# Shaping a nanobody against a DUF7734 protein

The target is a DUF7734 domain-containing protein from Cyanobacteriota. Its binding site combines a largely hydrophobic strand surface with proline-rich loops and nearby glutamates.

Target sequence: MSSEPPADLLRQLEELSRQRPDRVLRLCGRIDAEPLELLIFRGFSCSTTHPTAFDPDQSVLPAGASLESAALLRGPLNPADEESLTGPLAPAAFLEPGAWQ

Starting nanobody: QVQLVESGGGLVQAGDSLRLSCAASGRYDTILALGWFRQAPGKERERVASIGVKNGRTDYADSVKGRFTISRDNAKRTLYLQMNTLKPEDTAVYYCAAKDILFRSYWGQGTQVTVSS

In silico complex, binder last:
Amino acid sequence: MSSEPPADLLRQLEELSRQRPDRVLRLCGRIDAEPLELLIFRGFSCSTTHPTAFDPDQSVLPAGASLESAALLRGPLNPADEESLTGPLAPAAFLEPGAWQ
Amino acid sequence: QVQLVESGGGLVQAGDSLRLSCAASGRYDTILALGWFRQAPGKERERVASIGVKNGRTDYADSVKGRFTISRDNAKRTLYLQMNTLKPEDTAVYYCAAKDILFRSYWGQGTQVTVSS
């Protein structure tokens, strides 16, 4: 039963991301009808689509977010040459440390 | 790897408009999010407006909604803040800020805006 609030899921994923500093997790979801993207890297998250409460020095989860899928990429990201490693999968699949290989 | 330089500040009267610019140099293609912040004497720095790089979505602090507009020109690598109907409480040093793909933070040196009544 997957009933965890998105903020709790995000916090756990950030902790796992801290342990794999050569990985970026891209989360996709929605706020209302609008597509949402979050990136998780080295223990922090940032939305590229919803700059609500943007703070360059802190993680901020946009209010009302639902997370639908996640993909693991080689970090740091290179926008000209993104390397997908695993996924897309349900975000909870990445609560397993082995998924970050 | 990103340098930000603000300009356009000055002394104006209440009700006036100003347009701030933030010129970005370096690895602009690595920026995830951009925003304007301000800090008045004796107060904590606060977010004024922000823009998402991927979809252009904007967000504003309640105190400036309807009066300020954030925009950007990617060809010129410049972020703007159009400030209309300025009030004395808008007096502050205004900073441009960015977060890059390595999640590093960049801040400009700031530009002073002073609004007299």
């Amino acid at each position: 039963m997957s009933s965890e609030p998105p903020a709790d899921l995000l916090r756990q994923l950030e902790e796992l991301s801290r342990q794999r500093p050569d990985r970026v997790l891209r989360l996709c979801g929605r706020i209302d009808a609008e597509p949402l993207e979050l990136l998780i890297f080295r223990g922090f998250s940032c939305s590229t689509t919803h700059p609500t409460a943007f703070d360059p020095d802190q993680s901020v989860l946009p209010a009302g977010a639902s997370l639908e899928s996640a993909a693991l990429l080689r970090g740091p990201l290179n926008p000209a040459d993104e390397e997908s490693l695993t996924g897309p999968l349900a975000p909870a699949a990445f609560l397993e440390p082995g998924a970050w290989q | 790897q990103v340098q930000l330089v603000e300009s356009g500040g000055g002394l104006v009267q209440a009700g006036d408009s100003l347009r701030l610019s933030c010129a970005a140099s370096g690895r602009y293609d690595t920026i995830l999010a951009l925003g304007w912040f301000r800090q008045a004497p004796g107060k904590e720095r606060e977010r004024v407006a922000s823009i998402g790089v991927k979809n252009g979505r904007t967000d504003y602090a309640d105190s400036v909604k309807g009066r300020f507009t954030i925009s950007r020109d990617n060809a010129k690598r410049t972020l703007y803040l159009q400030m209309n109907t300025l009030k004395p409480e808008d007096t502050a040093v205004y900073y441009c800020a960015a977060k890059d793909i390595l999640f590093r933070s960049y801040w400009g040196q700031g530009t002073q805006v002073t609004v007299s009544s």

Every structure and binding outcome here comes from computation rather than experiment. Numbering runs sequentially along each chain, without an antibody scheme, and residues belong to the binder unless marked as the target's.

Initially, CDR3's Phe103 rests on target Leu39, Phe41 and Phe44 through Cys46. Ala33, Phe37 and Lys99 meet target Phe54, while CDR2's Lys54 and Arg57 form salt bridges with target Glu37 and Glu34, respectively. Each variant is made from, and compared with, the best design so far.

## Asp29→Tyr/Asp59→Gly

Would this variant be a stronger or weaker candidate for binding?

Prediction: Far weaker, it seems, so the starting design stays.

Asp29 in CDR1 has no stable contact, while Asp59 in CDR2 lies against target Thr52. The variant cannot be placed reliably on the target, and neither mutation can be singled out.

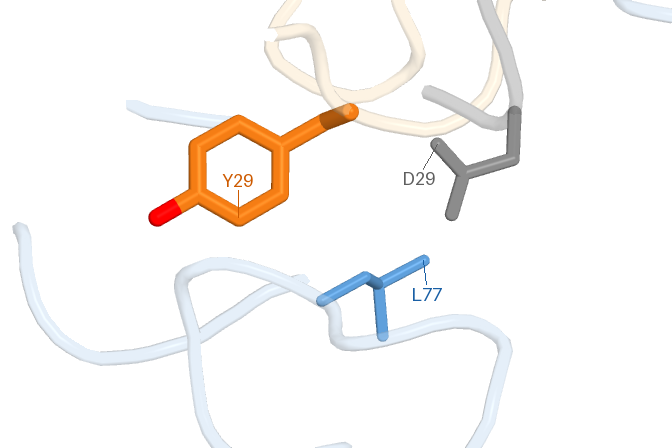
Asp29→Tyr overlaid on the earlier pose near target Leu77, with the old side chain gray, the new one orange and the target blue. Each close-up shows one of several predicted models, with close polar atoms joined by dashes; the text goes by what most predictions agree on, which may be fewer bonds.

## Ile31→Thr/Ser50→Met/Gly52→Leu

How do these mutations affect recognition of the target?

Prediction: Recognition improves, and all three carry forward.

In CDR2, Met50 gives up serine's hydrogen bond to the target Pro51 backbone but still touches target Pro51 and Phe54. Leu52 lies along target Thr49, His50 and Pro51, plausibly filling space that glycine leaves empty. Position 31 makes no lasting contact either way.

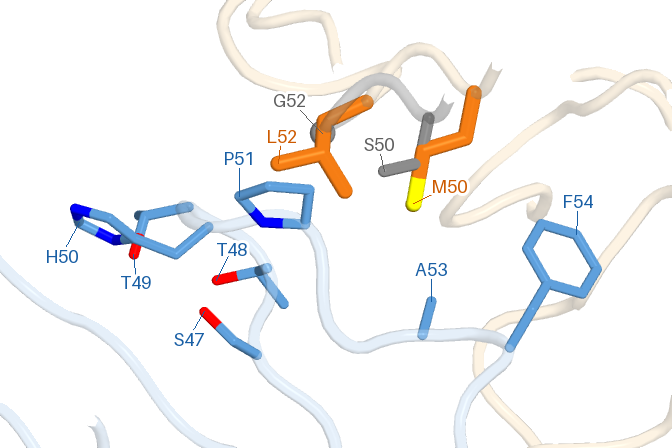
Ser50→Met/Gly52→Leu beside target Thr49, His50, Pro51 and Phe54.

## Ile101→Leu/Leu102→Asn

Does this CDR3 pair undermine what the binder already does well?

Prediction: No, it builds on it, and both mutations stay.

Asn102 preserves leucine's contacts with target Phe41 and Pro76 and adds a hydrogen bond to the target Leu77 backbone. An amide may suit this spot, where exposed backbone borders hydrophobic side chains. Leu101 keeps target Pro79 but loses target Leu77.

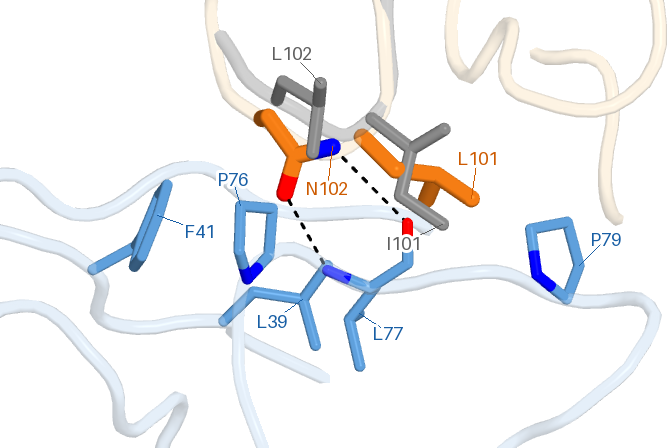
Ile101→Leu/Leu102→Asn among target Phe41, Pro76, Leu77 and Pro79.

## Ala33→Gly/Asp59→Ser/Asn102→Ala

Is binding diminished in this variant?

Prediction: Yes, diminished, so it is set aside.

Ala102 loses target Phe41 and the hydrogen bond to target Leu77, and Gly33 only grazes target Phe54. Ser59 touches target Pro51, as aspartate now does. Trimming positions 33 and 102 probably removes useful contact.

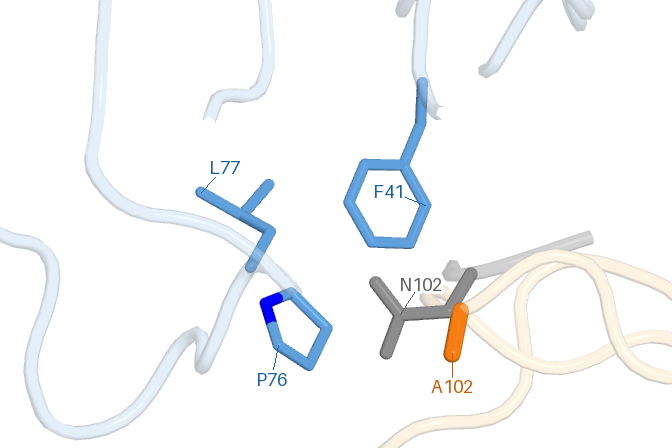
Asn102→Ala near target Phe41, Pro76 and Leu77.

## Met50→His/Leu52→Asp

Imagine changing only these CDR2 residues. How would affinity compare?

Prediction: Far lower affinity, and neither mutation is kept.

Met50 and Leu52 together cover target Thr48 through Pro51 and Phe54. Their replacements yield no dependable binding arrangement. Burying polar groups here, especially a charged aspartate, may be costly.

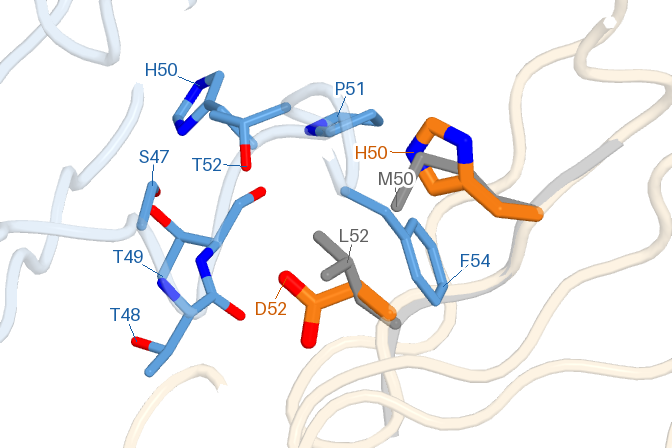
Met50→His/Leu52→Asp overlaid on the earlier pose near target Thr49, His50, Pro51 and Phe54.

## Leu34→Trp

Would this CDR1 mutation make a stronger or weaker candidate?

Prediction: Neither; it seems equivalent, and Leu34 stays.

Both residues only brush target Phe54, so the larger ring apparently adds nothing to the interface.

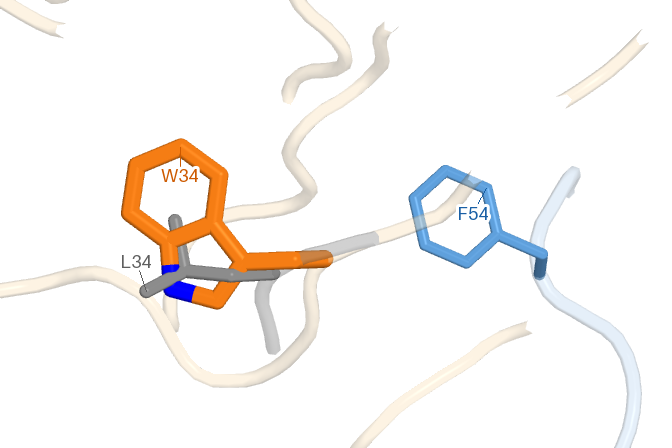
Leu34→Trp near target Phe54.

## Ala33→Ser/Gly35→Ala

What does this CDR1 pair do to recognition?

Prediction: Recognition looks essentially the same, and the pair is not adopted.

Ala33's contact with target Phe54 disappears, as does Gly35's marginal one. Asn102 gains packing against target Leu77, which might compensate.

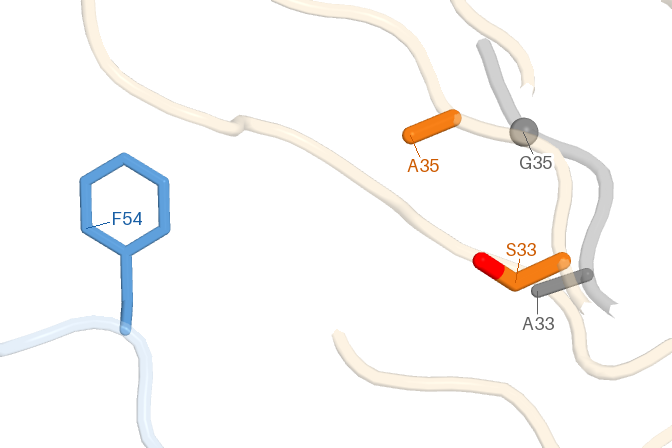
Ala33→Ser/Gly35→Ala near target Phe54.

## Arg57→Gln

Does this mutation undermine the best design so far?

Prediction: Yes, it undermines binding, so Arg57 stays.

Arginine forms a salt bridge with target Glu34, hydrogen-bonds to target His50 and lies against target His50 and Pro51. Of these, glutamine keeps only the proline contact. This lone mutation suggests that arginine's charge and reach matter.

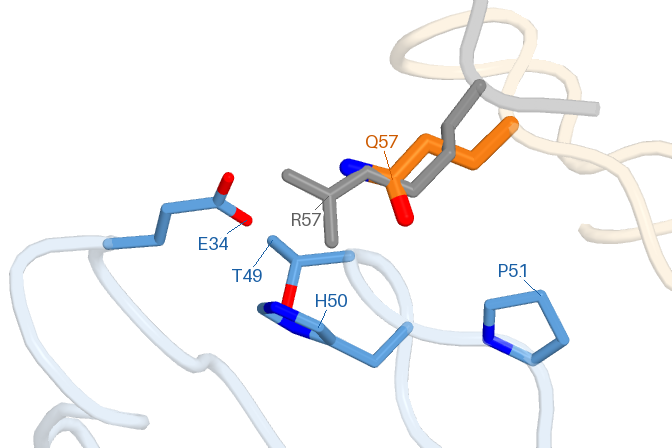
Arg57→Gln beside target Glu34, His50 and Pro51.

## Arg57→Lys/Leu101→Ile/Asn102→Phe

Is binding diminished with these mutations?

Prediction: Yes, greatly, and none carries forward.

Lys57 preserves the salt bridge to target Glu34 but loses the hydrogen bond to target His50. Phe102 still meets target Phe41 and Pro76, but its ring cannot replace the bond to the target Leu77 backbone. Ile101 regains target Leu77. The missing hydrogen bonds may outweigh that gain.

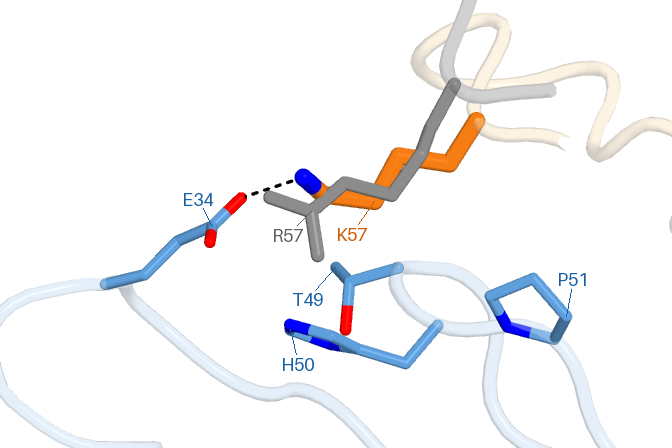
Arg57→Lys beside target Glu34, His50 and Pro51.

## Ala33→Pro/Leu34→Pro

Imagine these adjacent prolines in CDR1. How would affinity compare?

Prediction: Much lower affinity, so both are dropped.

Position 33 shifts from target Phe54 to target Ser47 and Thr48, and position 34 loses its faint contact. Thr30, Leu32 and Leu52 also lose contacts, while Lys54 gains some but nears the like-charged target Arg26. Consecutive prolines may distort the backbone.

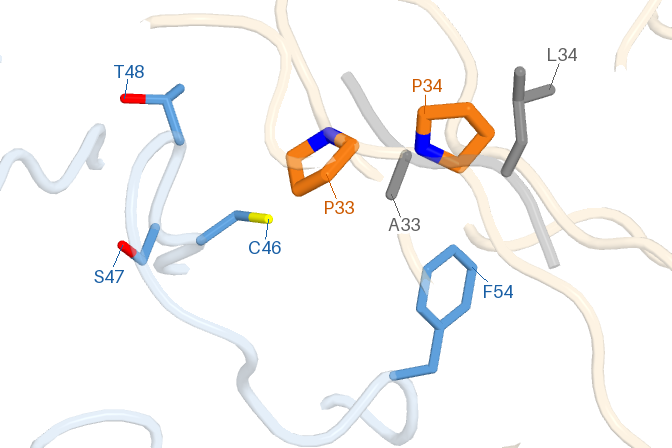
Ala33→Pro/Leu34→Pro near target Ser47, Thr48 and Phe54.

## Lys54→Asn/Asn55→Gly/Lys99→Arg

Would this variant be a stronger or weaker candidate?

Prediction: Far weaker, it seems, and it is discarded.

CDR2 loses both Lys54's salt bridge to target Glu37 and Asn55's hydrogen bond to the target Thr49 backbone. In CDR3, Arg99 keeps target Phe54, bonds to its backbone and reaches target Pro56, apparently too little compensation.

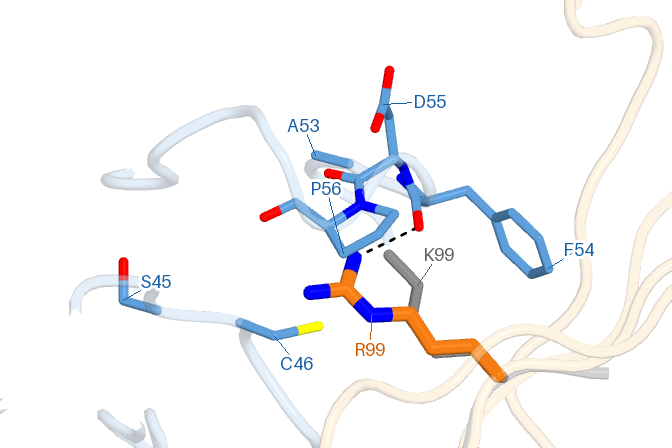
Lys99→Arg beside target Cys46, Phe54 and Pro56.

## Lys54→Thr/Thr58→Val/Ala98→Val

How does recognition respond to this combination?

Prediction: Recognition suffers, so the design stays unchanged.

Thr54 trades the salt bridge with target Glu37 for a hydrogen bond to the target Thr48 backbone. Positions 58 and 98 still only skim target Pro51 and Phe54, respectively. The lost charge is a plausible cause, though it is not tested alone.

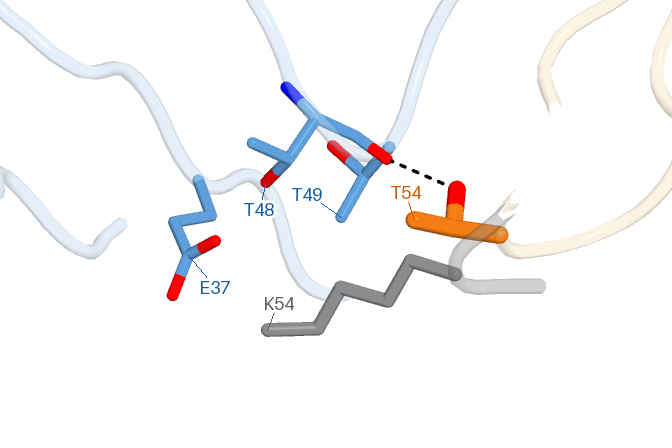
Lys54→Thr near target Glu37, Thr48 and Thr49.

## Ala33→Thr/Val53→Pro/Ser105→Ile

Do these mutations undermine the existing fit?

Prediction: No, they build on it, and all three carry forward.

Thr33 maintains contact with target Phe54. Two previously unengaged positions join in: Pro53 in CDR2 meets target Thr48, and Ile105 in CDR3 meets target Phe54. Lys54 also gains a backbone-to-backbone hydrogen bond with target Thr48. Proline may steady CDR2 while isoleucine supplies a hydrophobic partner for the aromatic ring.

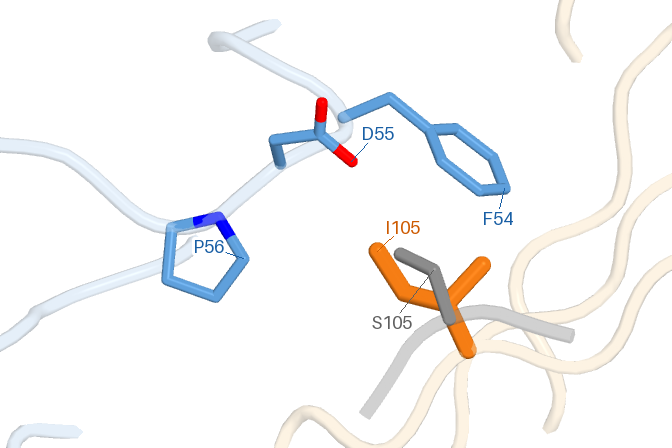
Ser105→Ile beside target Phe54, Asp55 and Pro56.

## Thr31→Trp/Leu101→Trp

Is binding diminished with these tryptophans?

Prediction: Yes, diminished, and neither is retained.

Trp31 loses threonine's glancing contact with target Pro79. Trp101 keeps target Leu39, Leu77 and Pro79 and adds target Thr48, but Leu52 and Pro53 lose that same threonine. Framework Arg47 also loses its hydrogen bond to target Thr52. The added bulk may displace CDR2.

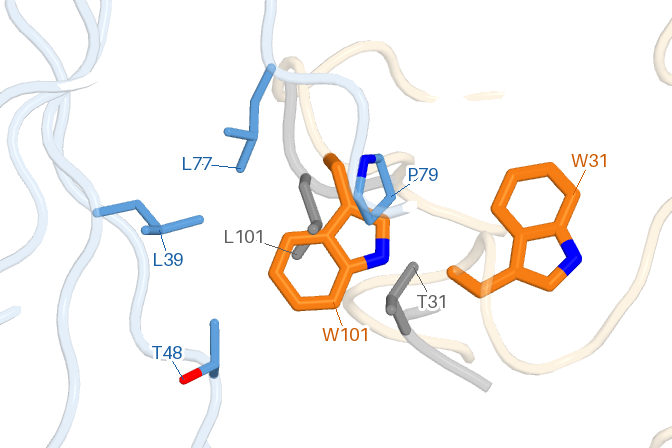
Thr31→Trp/Leu101→Trp with target Leu39, Thr48, Leu77 and Pro79.

## Arg57→Asn/Asn102→Phe

Imagine a binder differing only by this pair. How would its affinity compare?

Prediction: Far lower than the best design so far, which stays.

Asn57 hydrogen-bonds to target Glu34 and Thr49 but loses the salt bridge and the contacts with target His50 and Pro51. Phe102 again forfeits the bond to target Leu77. Both changes probably contribute.

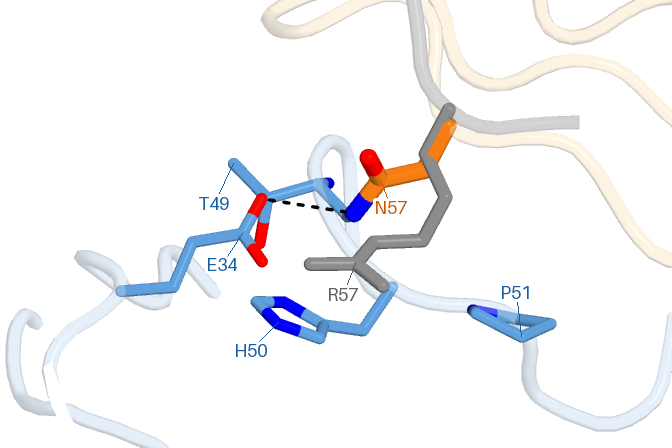
Arg57→Asn beside target Glu34, Thr49, His50 and Pro51.

## Asp29→Phe

Would this CDR1 mutation make a stronger or weaker candidate?

Prediction: Stronger, it seems, and it is kept.

Aspartate grazes target Pro79 and phenylalanine has no persistent contact, so direct contacts do not explain the gain. Neighbouring Tyr28 now settles against target Pro79 and Ala80, suggesting that the loop shifts.

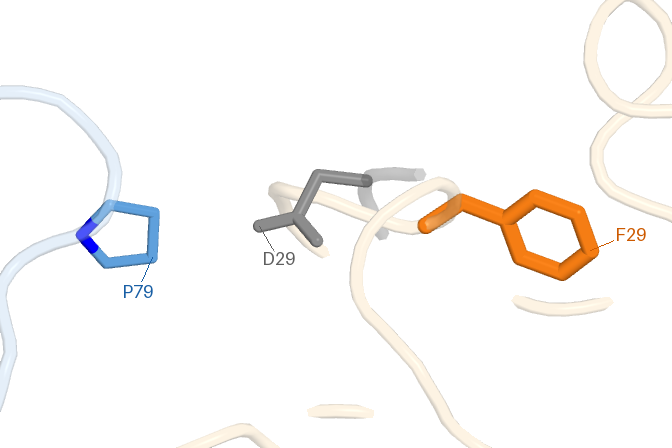
Asp29→Phe near target Pro79.

## What the target wants

The best design overall combines Asp29→Phe/Ile31→Thr/Ala33→Thr/Ser50→Met/Gly52→Leu/Val53→Pro/Ile101→Leu/Leu102→Asn/Ser105→Ile. It is predicted to bind far better than the starting nanobody, with a confidently modelled interface.

Final sequence: QVQLVESGGGLVQAGDSLRLSCAASGRYFTTLTLGWFRQAPGKERERVAMILPKNGRTDYADSVKGRFTISRDNAKRTLYLQMNTLKPEDTAVYYCAAKDLNFRIYWGQGTQVTVSS

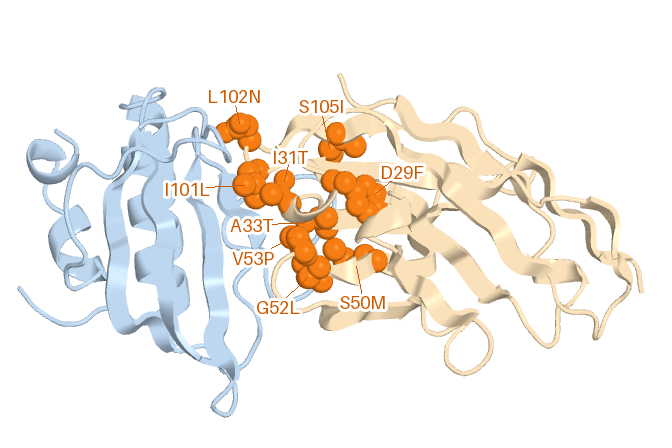
The final complex, with the target pale blue, the binder pale orange and mutated side chains as orange spheres.

The predictions favor hydrophobic coverage: Met50, Leu52 and Pro53 along the target's Thr48–Pro51 loop, Phe37 and Ile105 joining Thr33 at target Phe54, and Leu101 and Phe103 on the target's strands. Phe29 seems to help indirectly, through Tyr28. Most of these residues change in groups or not at all, so their individual contributions remain uncertain.

They also favor well-placed polar groups: amides at 55 and 102 for the target's backbone, lysine at 54 for target Glu37, and arginine at 57. In the final model, Arg57 rests on target His50 and Pro51 without its earlier salt bridge, so its shape may matter alongside its charge.

The predictions argue against shortening Arg57 and, less certainly, against polar replacements at 50 and 52, a neutral residue at 54, alanine or phenylalanine at 102, paired prolines at 33 and 34, and paired tryptophans at 31 and 101.